The site to be covered here is a mixed one. A narrow greasy strip runs along strands, and loops rich in glutamine, histidine and positively charged side chains crowd its edges. A binder has to cover the strip while also giving the polar and charged rim suitable partners. The target is a Bacillus lipoprotein, and the binder is a nanobody. Both the structures and the binding effects described here were predicted by computer; none of them was measured.

Target sequence: MTRTIWTCLFMLLLATSLCACQSVQQFESKRPSAEEVLALDEQADLFQWGKTVYEANVDWTHQLTVTKDQQLGVIQKTAAKHFHHGTATHLKKGTAIYSVKERNDLLIAELNGQIIIYAAHAEG

Starting nanobody: QVKLEESGGGLVQAGGSLRLSCAASGSTYDIVTMGWFRQAPGKEREFVADINLETGSTYYADSVKGRFTIYRDNYKNTVYLQMNSLKPEDTAVYYCNALSESNPNLYWGQGTQVTVSS

Backbone model:
């Protein structure tokens, strides 16, 4: 009786350890690169900010009301490849990029008095 | 965990020059840009210039283009703003900022006053 209880407890502890390891492996998924996103959708309107890719016209953002917060900087380059911080597929160099008061997974581009909402791809 | 310290502000006559400095300390290894904003009394904080620390690319607001130059000291995590041909309209508190690779928001300095008299 005591050895059977002991072995069951040991197997339960091993199972929980394996689940934790699997969760850690899944949590290590990287943010997609701009090139990876464009491989799936060549027409994507995106830019890289820091190491994170932000994409326009994401379905779940269409119903949101967002408040422009502060300017973070500007788009530095328009290009189809070789993405760095501030590289965009469609936005022109000098386009102002703003934070959003309500959420940290959105950025706003301001173009000709209109705002465009960009959503972050995948977080760690 | 990034601390920014500005220096070099002061009072200068119109047509004069100043150089602002901003030293970054703390967890600085992943900073991708450093730059400057300014805020005049009763106005919103406005972009002045930035520099991409990986590529060296710079961008300037139209109001300062040709008069201001941003550059860096690779050795000391320091950026500079050389301000030439200063105008009374350049009077503001100048704020250094930095963007880290993993944080979409800016780190800010406390600011340095620039006053341009006519």
């Amino acid at each position: 009786m005591t050895r059977t209880i002991w072995t069951c407890l040991f197997m339960l502890l091993l199972a929980t350890s394996l689940c934790a390891c699997q969760s850690v492996q899944q949590f290590e998924s990287k943010r997609p690169s701009a090139e990876e996103v464009l491989a799936l959708d060549e027409q994507a309107d995106l830019f890289q900010w820091g190491k994170t890719v932000y994409e326009a016209n994401v379905d779940w953002t269409h119903q949101l009301t967002v408040t422009k917060d502060q300017q973070l900087g500007v788009i530095q380059k328009t290009a189809a490849k070789h993405f760095h911080h501030g590289t965009a597929t469609h936005l022109k160099k000098g386009t102002a990029i703003y934070s959003v008061k309500e959420r940290n997974d959105l950025l706003i581009a301001e173009l000709n008095g209109q705002i465009i909402i960009y959503a972050a791809h995948a977080e760690g | 965990q990034v601390k920014l310290e500005e220096s070099g502000g002061g009072l200068v006559q119109a047509g004069g020059s100043l150089r602002l400095s901003c030293a970054a300390s703390g967890s600085t290894y992943d900073i991708v840009t450093m730059g400057w904003f300014r805020q005049a009394p009763g106005k919103e904080r406005e972009f002045v210039a930035d520099i991409n620390l990986e590529t060296g690319s710079t961008y300037y607001a139209d109001s300062v283009k040709g008069r201001f130059t941003i550059y860096r000291d690779n050795y000391k995590n320091t950026v500079y703003l050389q301000m030439n041909s200063l105008k009374p309209e350049d009077t503001a508190v100048y704020y250094c900022n930095a963007l880290s690779e993993s944080n979409p928001n800016l780190y800010w300095g406390q600011g340095t006053q620039v006053t341009v008299s006519s």

Residues are numbered sequentially along each chain as shown, not by an antibody scheme.

On the target, W49, L72, V74 and I75 supply most of the greasy surface. Q70, Q71 and Q76 offer hydrogen-bonding groups, R31, K51 and K93 carry positive charge, and H84 and H85 sit in a loop. In the starting model, the binder's CDR1 residues V32 and T33 lay against the target's H85. In CDR2, N52 hydrogen-bonded to Q76, T55 touched H84, and Y59 rested on V74, K93 and G94. In CDR3, L99 sat against W49 and H85, L106 covered L72, and E101 paired with K51 backbone to backbone. Framework residues F37, F47 and W108 reached Q71, G73, V74 and Q70.

## Step 1: L106Y

This change replaced a CDR3 leucine with tyrosine. The variant was expected to be a weaker binder than the starting design, which stayed the best design so far. L106 had covered the target's L72, and Y106 still did, but the whole pose shifted. The binder's V32 left H85 for G50 and K51, and N52 lost its hydrogen bond to Q76. The larger ring was probably hard to fit without moving neighboring contacts.

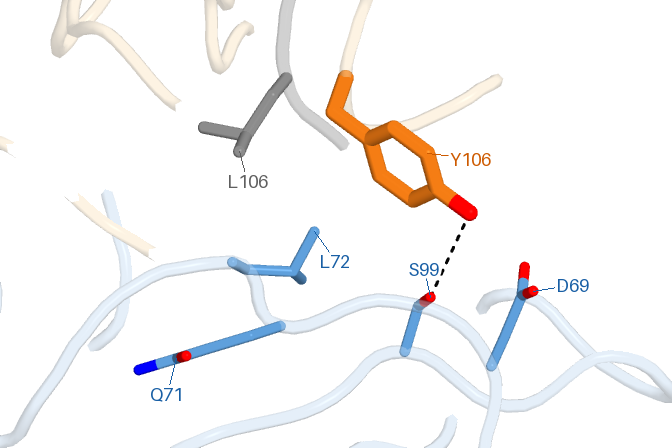
L106Y near the target's D69, Q71, L72 and S99, with the old side chain in gray, the new one in orange and the target's residues in blue. Each close-up shows one of several predicted models, with close polar atoms joined by dashes; the text goes by what most predictions agree on, which may be fewer bonds.

## Step 2: Y59R and L99F

One change fell in CDR2 (Y59R) and one in CDR3 (L99F). Together they underperformed the best design so far in silico by a wide margin, and were not carried forward. Y59 had rested on the target's V74, K93 and G94, and L99 on W49 and H85. The model of the variant was too uncertain to show what replaced those contacts. Arginine would bring positive charge toward K93, which may have hurt, but the pair cannot be separated here.

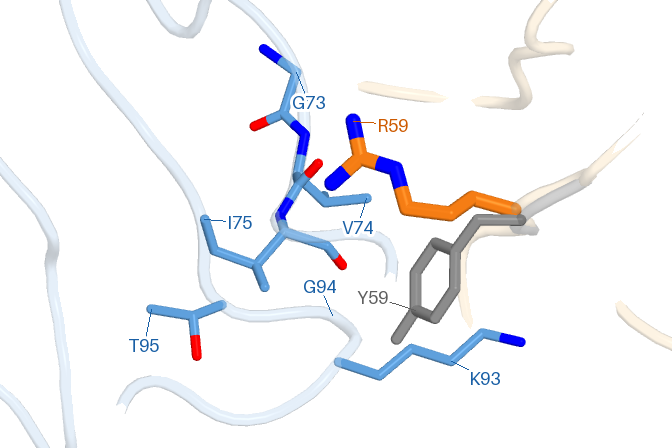
Y59R laid onto the earlier design's pose, near the target's G73, V74, I75, K93, G94 and T95.

## Step 3: Y59G

Here position 59 changed alone, from tyrosine to glycine. The predicted effect was negative, and the starting design remained the best design so far. Y59's broad contact with the target's V74, K93 and G94 shrank to a faint touch on V74, while the binder's S57 gained contact with Q76. Glycine has no side chain to offer, so the loss of contact is a likely reason.

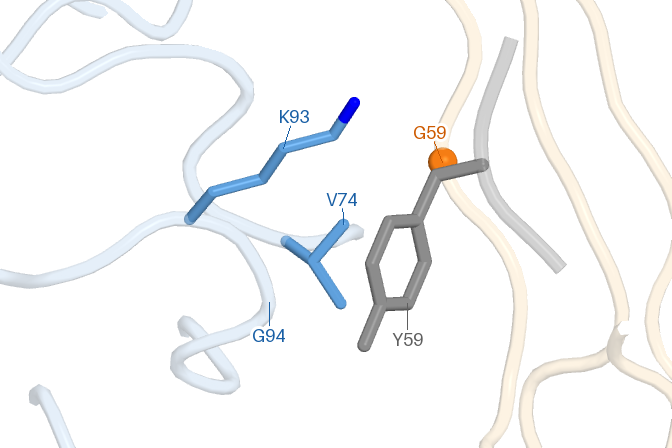
Y59G near the target's V74, K93 and G94.

## Step 4: D50Y and L99P

D50Y altered CDR2, and L99P altered CDR3. The modelled interaction became much weaker, so neither change was kept. D50 had only grazed the target's G73, V74 and Q76, whereas L99 had been in firm contact with W49 and H85. No reliable placement was predicted for the new residues. D50Y swapped a small negative side chain for a large aromatic one, and L99P shortened a greasy one; either could have been the cause.

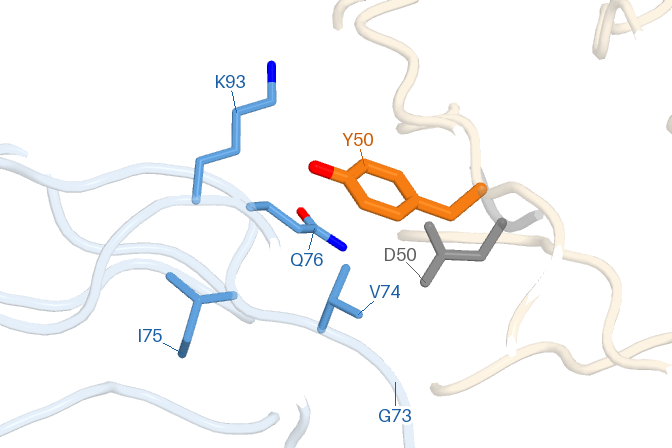
D50Y near the target's G73, V74, I75, Q76 and K93.

## Step 5: L99F and L106P

Both changes were in CDR3. The pair gave a predicted loss of binding, and the best design so far was unchanged. F99 kept the contacts that L99 had made with the target's W49 and H85, but P106 no longer held steady against L72. Elsewhere, E101 lost its backbone pairing with K51, W108 lost its packing against Q70, and Q76 exchanged a hydrogen bond with N52 for one with D50. The poorer cover over L72 may have contributed, though the two changes were not tested apart.

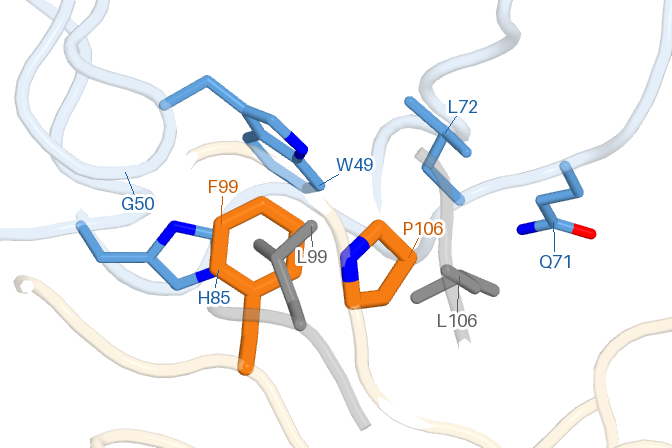
L99F and L106P near the target's W49, G50, Q71, L72 and H85.

## Step 6: V32N and L106V

V32N put a polar residue into CDR1, and L106V trimmed a CDR3 side chain. The variant was expected to be a far weaker binder and was set aside. V32 had lain against the target's H85 and L106 against L72, but the new model was too unsure to say where either replacement went. Both changes removed greasy surface, which is a plausible reason for the result, with no way to tell which mattered more.

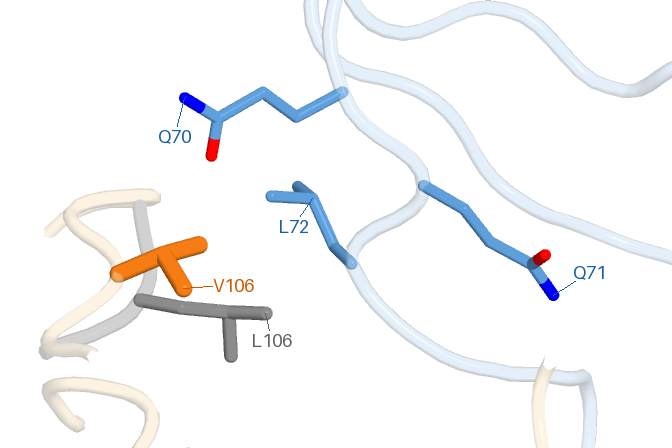
L106V near the target's Q70, Q71 and L72.

## Step 7: E101K and L106P

In CDR3, E101K reversed a charge and L106P replaced leucine with proline. In silico the pair fell far below the best design so far, which stayed in place. E101 had sat against the target's K51 and paired with it through the backbone, while L106 had covered L72. The variant's contacts could not be read with confidence. A lysine facing K51 would be expected to repel it, but L106P changed at the same time.

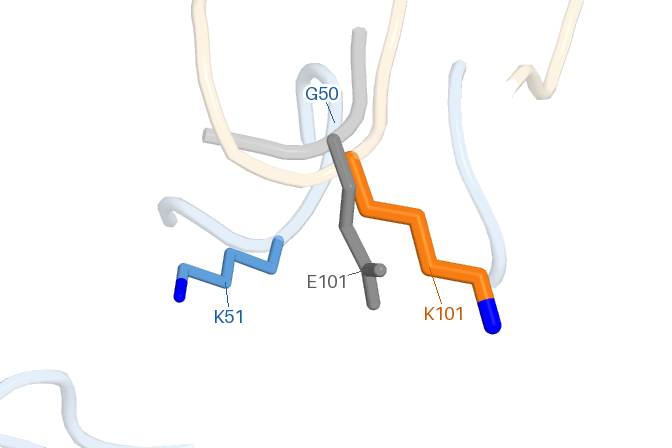
E101K near the target's G50 and K51.

## Step 8: D50N and Y59R

Both changes were in CDR2. They brought a large predicted loss, and the starting design was still the best design so far. D50 had been only lightly engaged near the target's G73, V74 and Q76, and Y59 had covered V74, K93 and G94. Again the prediction settled on no dependable pose. One change removed a negative charge and the other added a positive one, a shift that probably suits poorly a site containing K93.

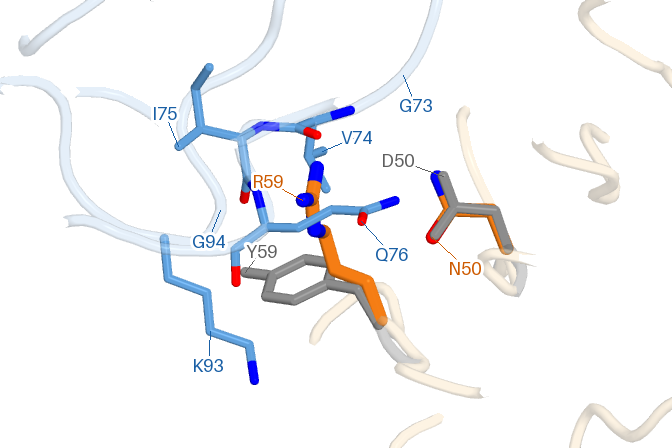
D50N and Y59R laid onto the earlier design's pose, near the target's G73, V74, I75, Q76, K93 and G94.

## Step 9: Y59K

This change put lysine at position 59, with nothing else altered. The modelled interaction was much weaker, and the change was dropped. Y59's contacts with the target's V74, K93 and G94 had no trustworthy counterpart in the variant. Because K59 was tested alone, the loss belongs to this position, and repulsion between its positive charge and K93 is the simplest inference.

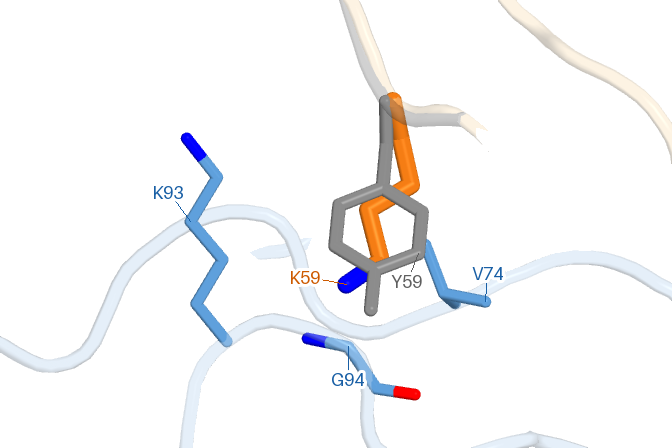
Y59K laid onto the earlier design's pose, near the target's V74, K93 and G94.

## Step 10: Y59T and L106W

Y59T made a CDR2 side chain smaller, and L106W made a CDR3 side chain larger. The predicted effect was strongly negative, so the best design so far did not change. Y59 had covered the target's V74, K93 and G94, and L106 had covered L72; the variant's model was too uncertain to show either new residue in place. Tryptophan may have been too bulky beside L72, but the contribution of threonine remains unknown.

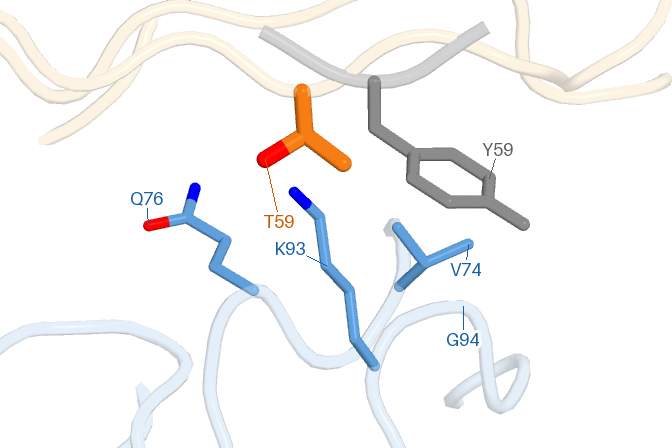
Y59T near the target's V74, Q76, K93 and G94.

## Step 11: Y59S

Position 59 changed alone again, this time to serine. The variant outperformed the starting design in silico and became the best design so far. Y59's firm contact with the target's V74, K93 and G94 gave way to light touches on V74, I75, Q76 and K93. The gain therefore did not come from more contact here. A small, polar, uncharged side chain may simply suit this mixed patch, where glycine offered no side chain and lysine added charge.

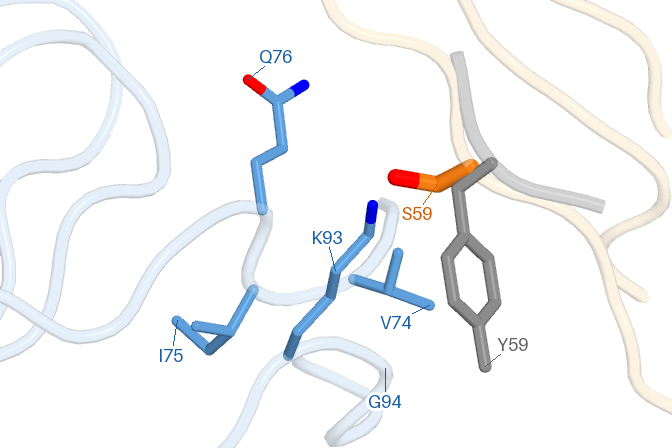
Y59S near the target's V74, I75, Q76, K93 and G94.

## Step 12: S57K

This change placed a lysine in CDR2 of the S59 design. It was predicted to bind far more weakly, and the S59 design was kept. S57 had only brushed the target's Q76, and K57 did the same. The contacts do not explain so large a loss.

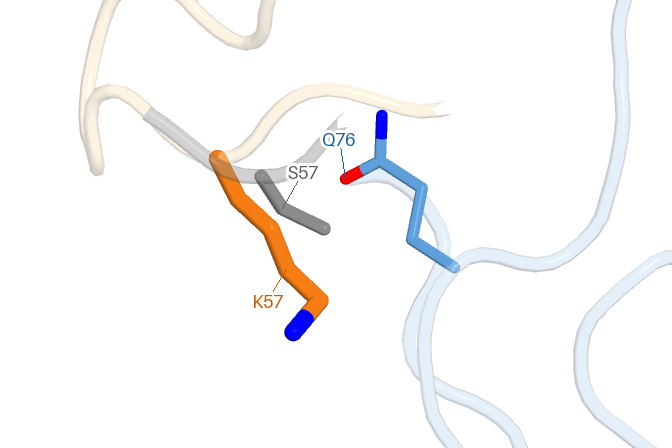
S57K near the target's Q76.

## Step 13: T33S and S102Y

T33S trimmed a CDR1 side chain, and S102Y added an aromatic ring in CDR3. The pair gave a predicted gain and was carried forward as the best design so far. T33 had lain against the target's H85, while S33 touched H85 and Q76 only lightly. S102 had made no steady contact, but Y102 settled against R31 and K51. Aromatic rings often sit well beside positively charged side chains, so Y102 may have helped, although the pair was never split.

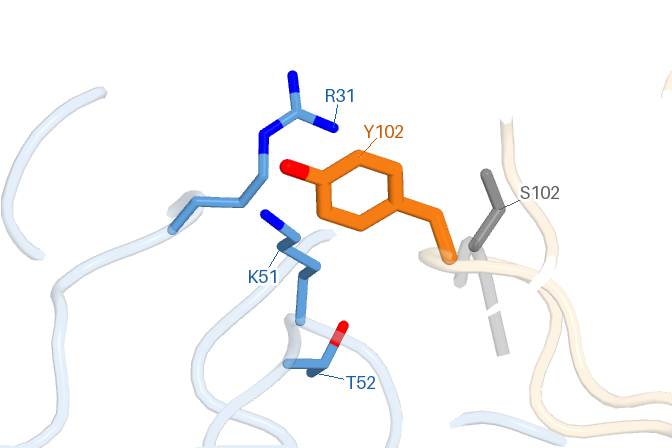
S102Y near the target's R31, K51 and T52.

## Step 14: L99I and L106P

Two CDR3 changes were added to the new best design. The modelled interaction grew stronger, and both changes were kept. I99 held the same contacts with the target's W49 and H85 that L99 had made, and P106 stayed against L72, unlike the same proline in step 5. Around them, S33 and D50 each gained a hydrogen bond to Q76, while F47 lost contact with G73 and Y102 with K51. The better-satisfied Q76 is a reasonable explanation, but which change brought it about is unclear.

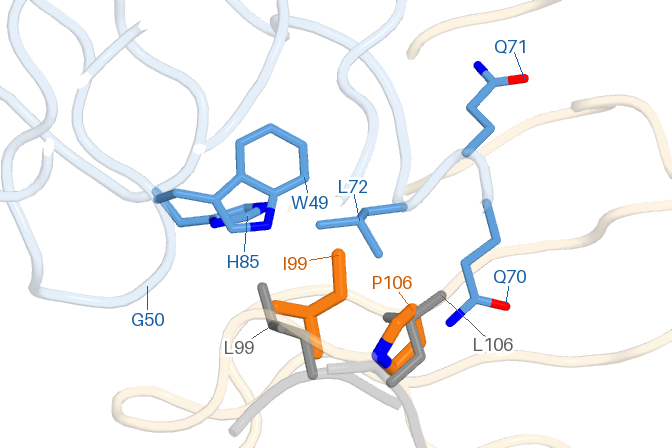
L99I and L106P near the target's W49, G50, Q70, Q71, L72 and H85.

## Step 15: S59Y and I99Q

S59Y restored the original CDR2 tyrosine, and I99Q put a polar side chain into CDR3. This combination was expected to be a weaker binder, leaving the step 14 design as the best design so far. Y59 regained its broad contact with the target's V74, K93 and G94. Q99 stayed against W49 and H85 and added a hydrogen bond to W49. Even so, D50 lost its packing against Q76, and E54 lost both its hydrogen bond and its packing with H84. Those losses may have outweighed the local gains.

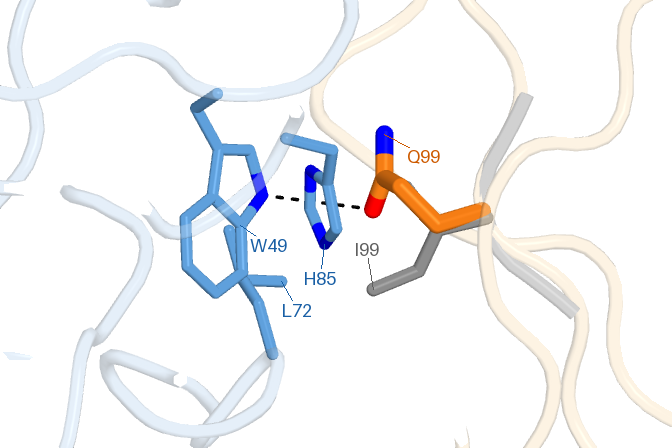
I99Q near the target's W49, L72 and H85.

## Step 16: D50W and E54T

Both changes replaced acidic residues in CDR2. The predicted loss was large, and neither change was carried forward. D50 had been hydrogen-bonded to the target's Q76 and E54 to H84, each with packing as well. No reliable pose emerged for W50 or T54. Losing two negative side chains from a site with a positively charged rim is a likely drawback, though their shares cannot be told apart.

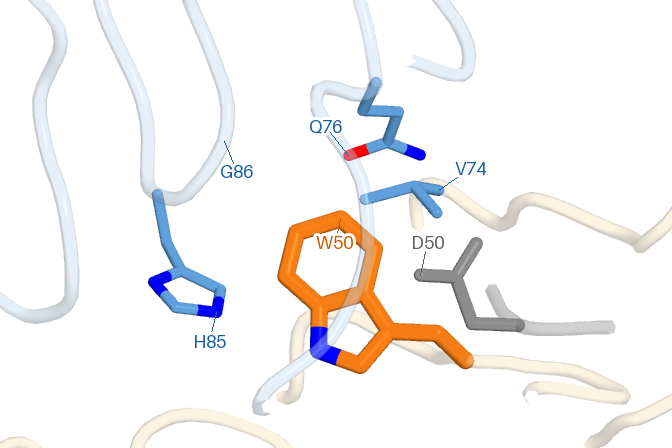
D50W near the target's V74, Q76, H85 and G86.

## Step 17: S59A and P106V

S59A removed a hydroxyl in CDR2, and P106V changed the CDR3 residue over L72. The pair underperformed in silico, and the best design so far was retained. A59 touched only the target's V74 and K93, lightly, while V106 still covered L72. N97 gained a side-chain hydrogen bond to L72's backbone, and W108 regained Q70. Against that, S33 lost its hydrogen bond to Q76, and D50 and E54 lost packing against Q76 and H84. The weaker polar network is a plausible cause.

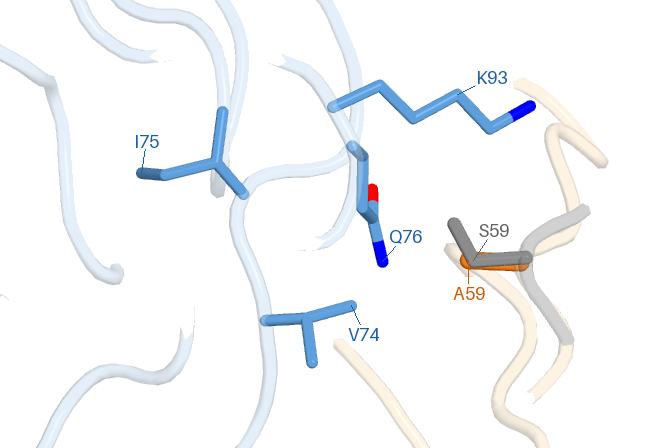
S59A near the target's V74, I75, Q76 and K93.

## The overall best and what this target wants

The overall best was the step 14 design, which carried T33S, Y59S, L99I, S102Y and L106P. It was predicted to bind far more strongly than the starting nanobody.

Final nanobody: QVKLEESGGGLVQAGGSLRLSCAASGSTYDIVSMGWFRQAPGKEREFVADINLETGSTSYADSVKGRFTIYRDNYKNTVYLQMNSLKPEDTAVYYCNAISEYNPNPYWGQGTQVTVSS

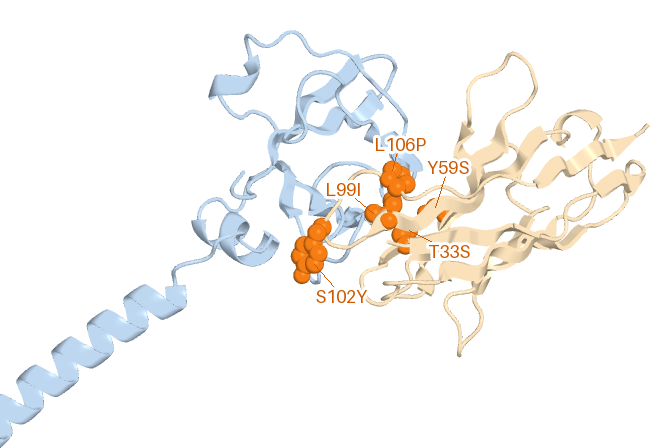
The whole final complex, with the target in pale blue, the binder in pale orange, and the side chains that differ from the start as orange spheres.

The predictions favor a binder that covers the greasy strip with modest side chains and meets the rim with polar or acidic ones. In the final model, I99 covered the target's W49 and H85, P106 covered L72, and F47 covered V74. Isoleucine at 99 and proline at 106 came out ahead together, on a background that already had S33, S59 and Y102. Proline at 106 had fared poorly in earlier pairings, so it is best treated as dependent on its surroundings. Tyrosine there was unfavorable on its own, and tryptophan or valine appeared only in losing pairs.

Q76 was the polar center of the interface, with hydrogen bonds from S33, D50 and N52. Keeping D50 acidic looks prudent, since its asparagine, tyrosine and tryptophan variants all did far worse, though always alongside another change. E54 beside H84 deserves the same care, with the same doubt. E101 formed a salt bridge with K51 as well as a backbone pairing, which argues for an acidic residue there; its lysine variant did badly, but also in a pair.

Position 59 gave the clearest lesson. Serine was favored over tyrosine, glycine and lysine in changes made alone, while arginine, threonine and alanine did poorly in company. A small hydroxyl side chain is the best current choice, though threonine's poor showing means that a hydroxyl alone may not be enough. Added positive charge is the main thing to avoid: lysine failed alone at both 57 and 59 in the predictions, although the contacts at 57 do not show why. Y102 near R31 and K51 remains a promising but unisolated addition, and it was not among the final model's firm contacts.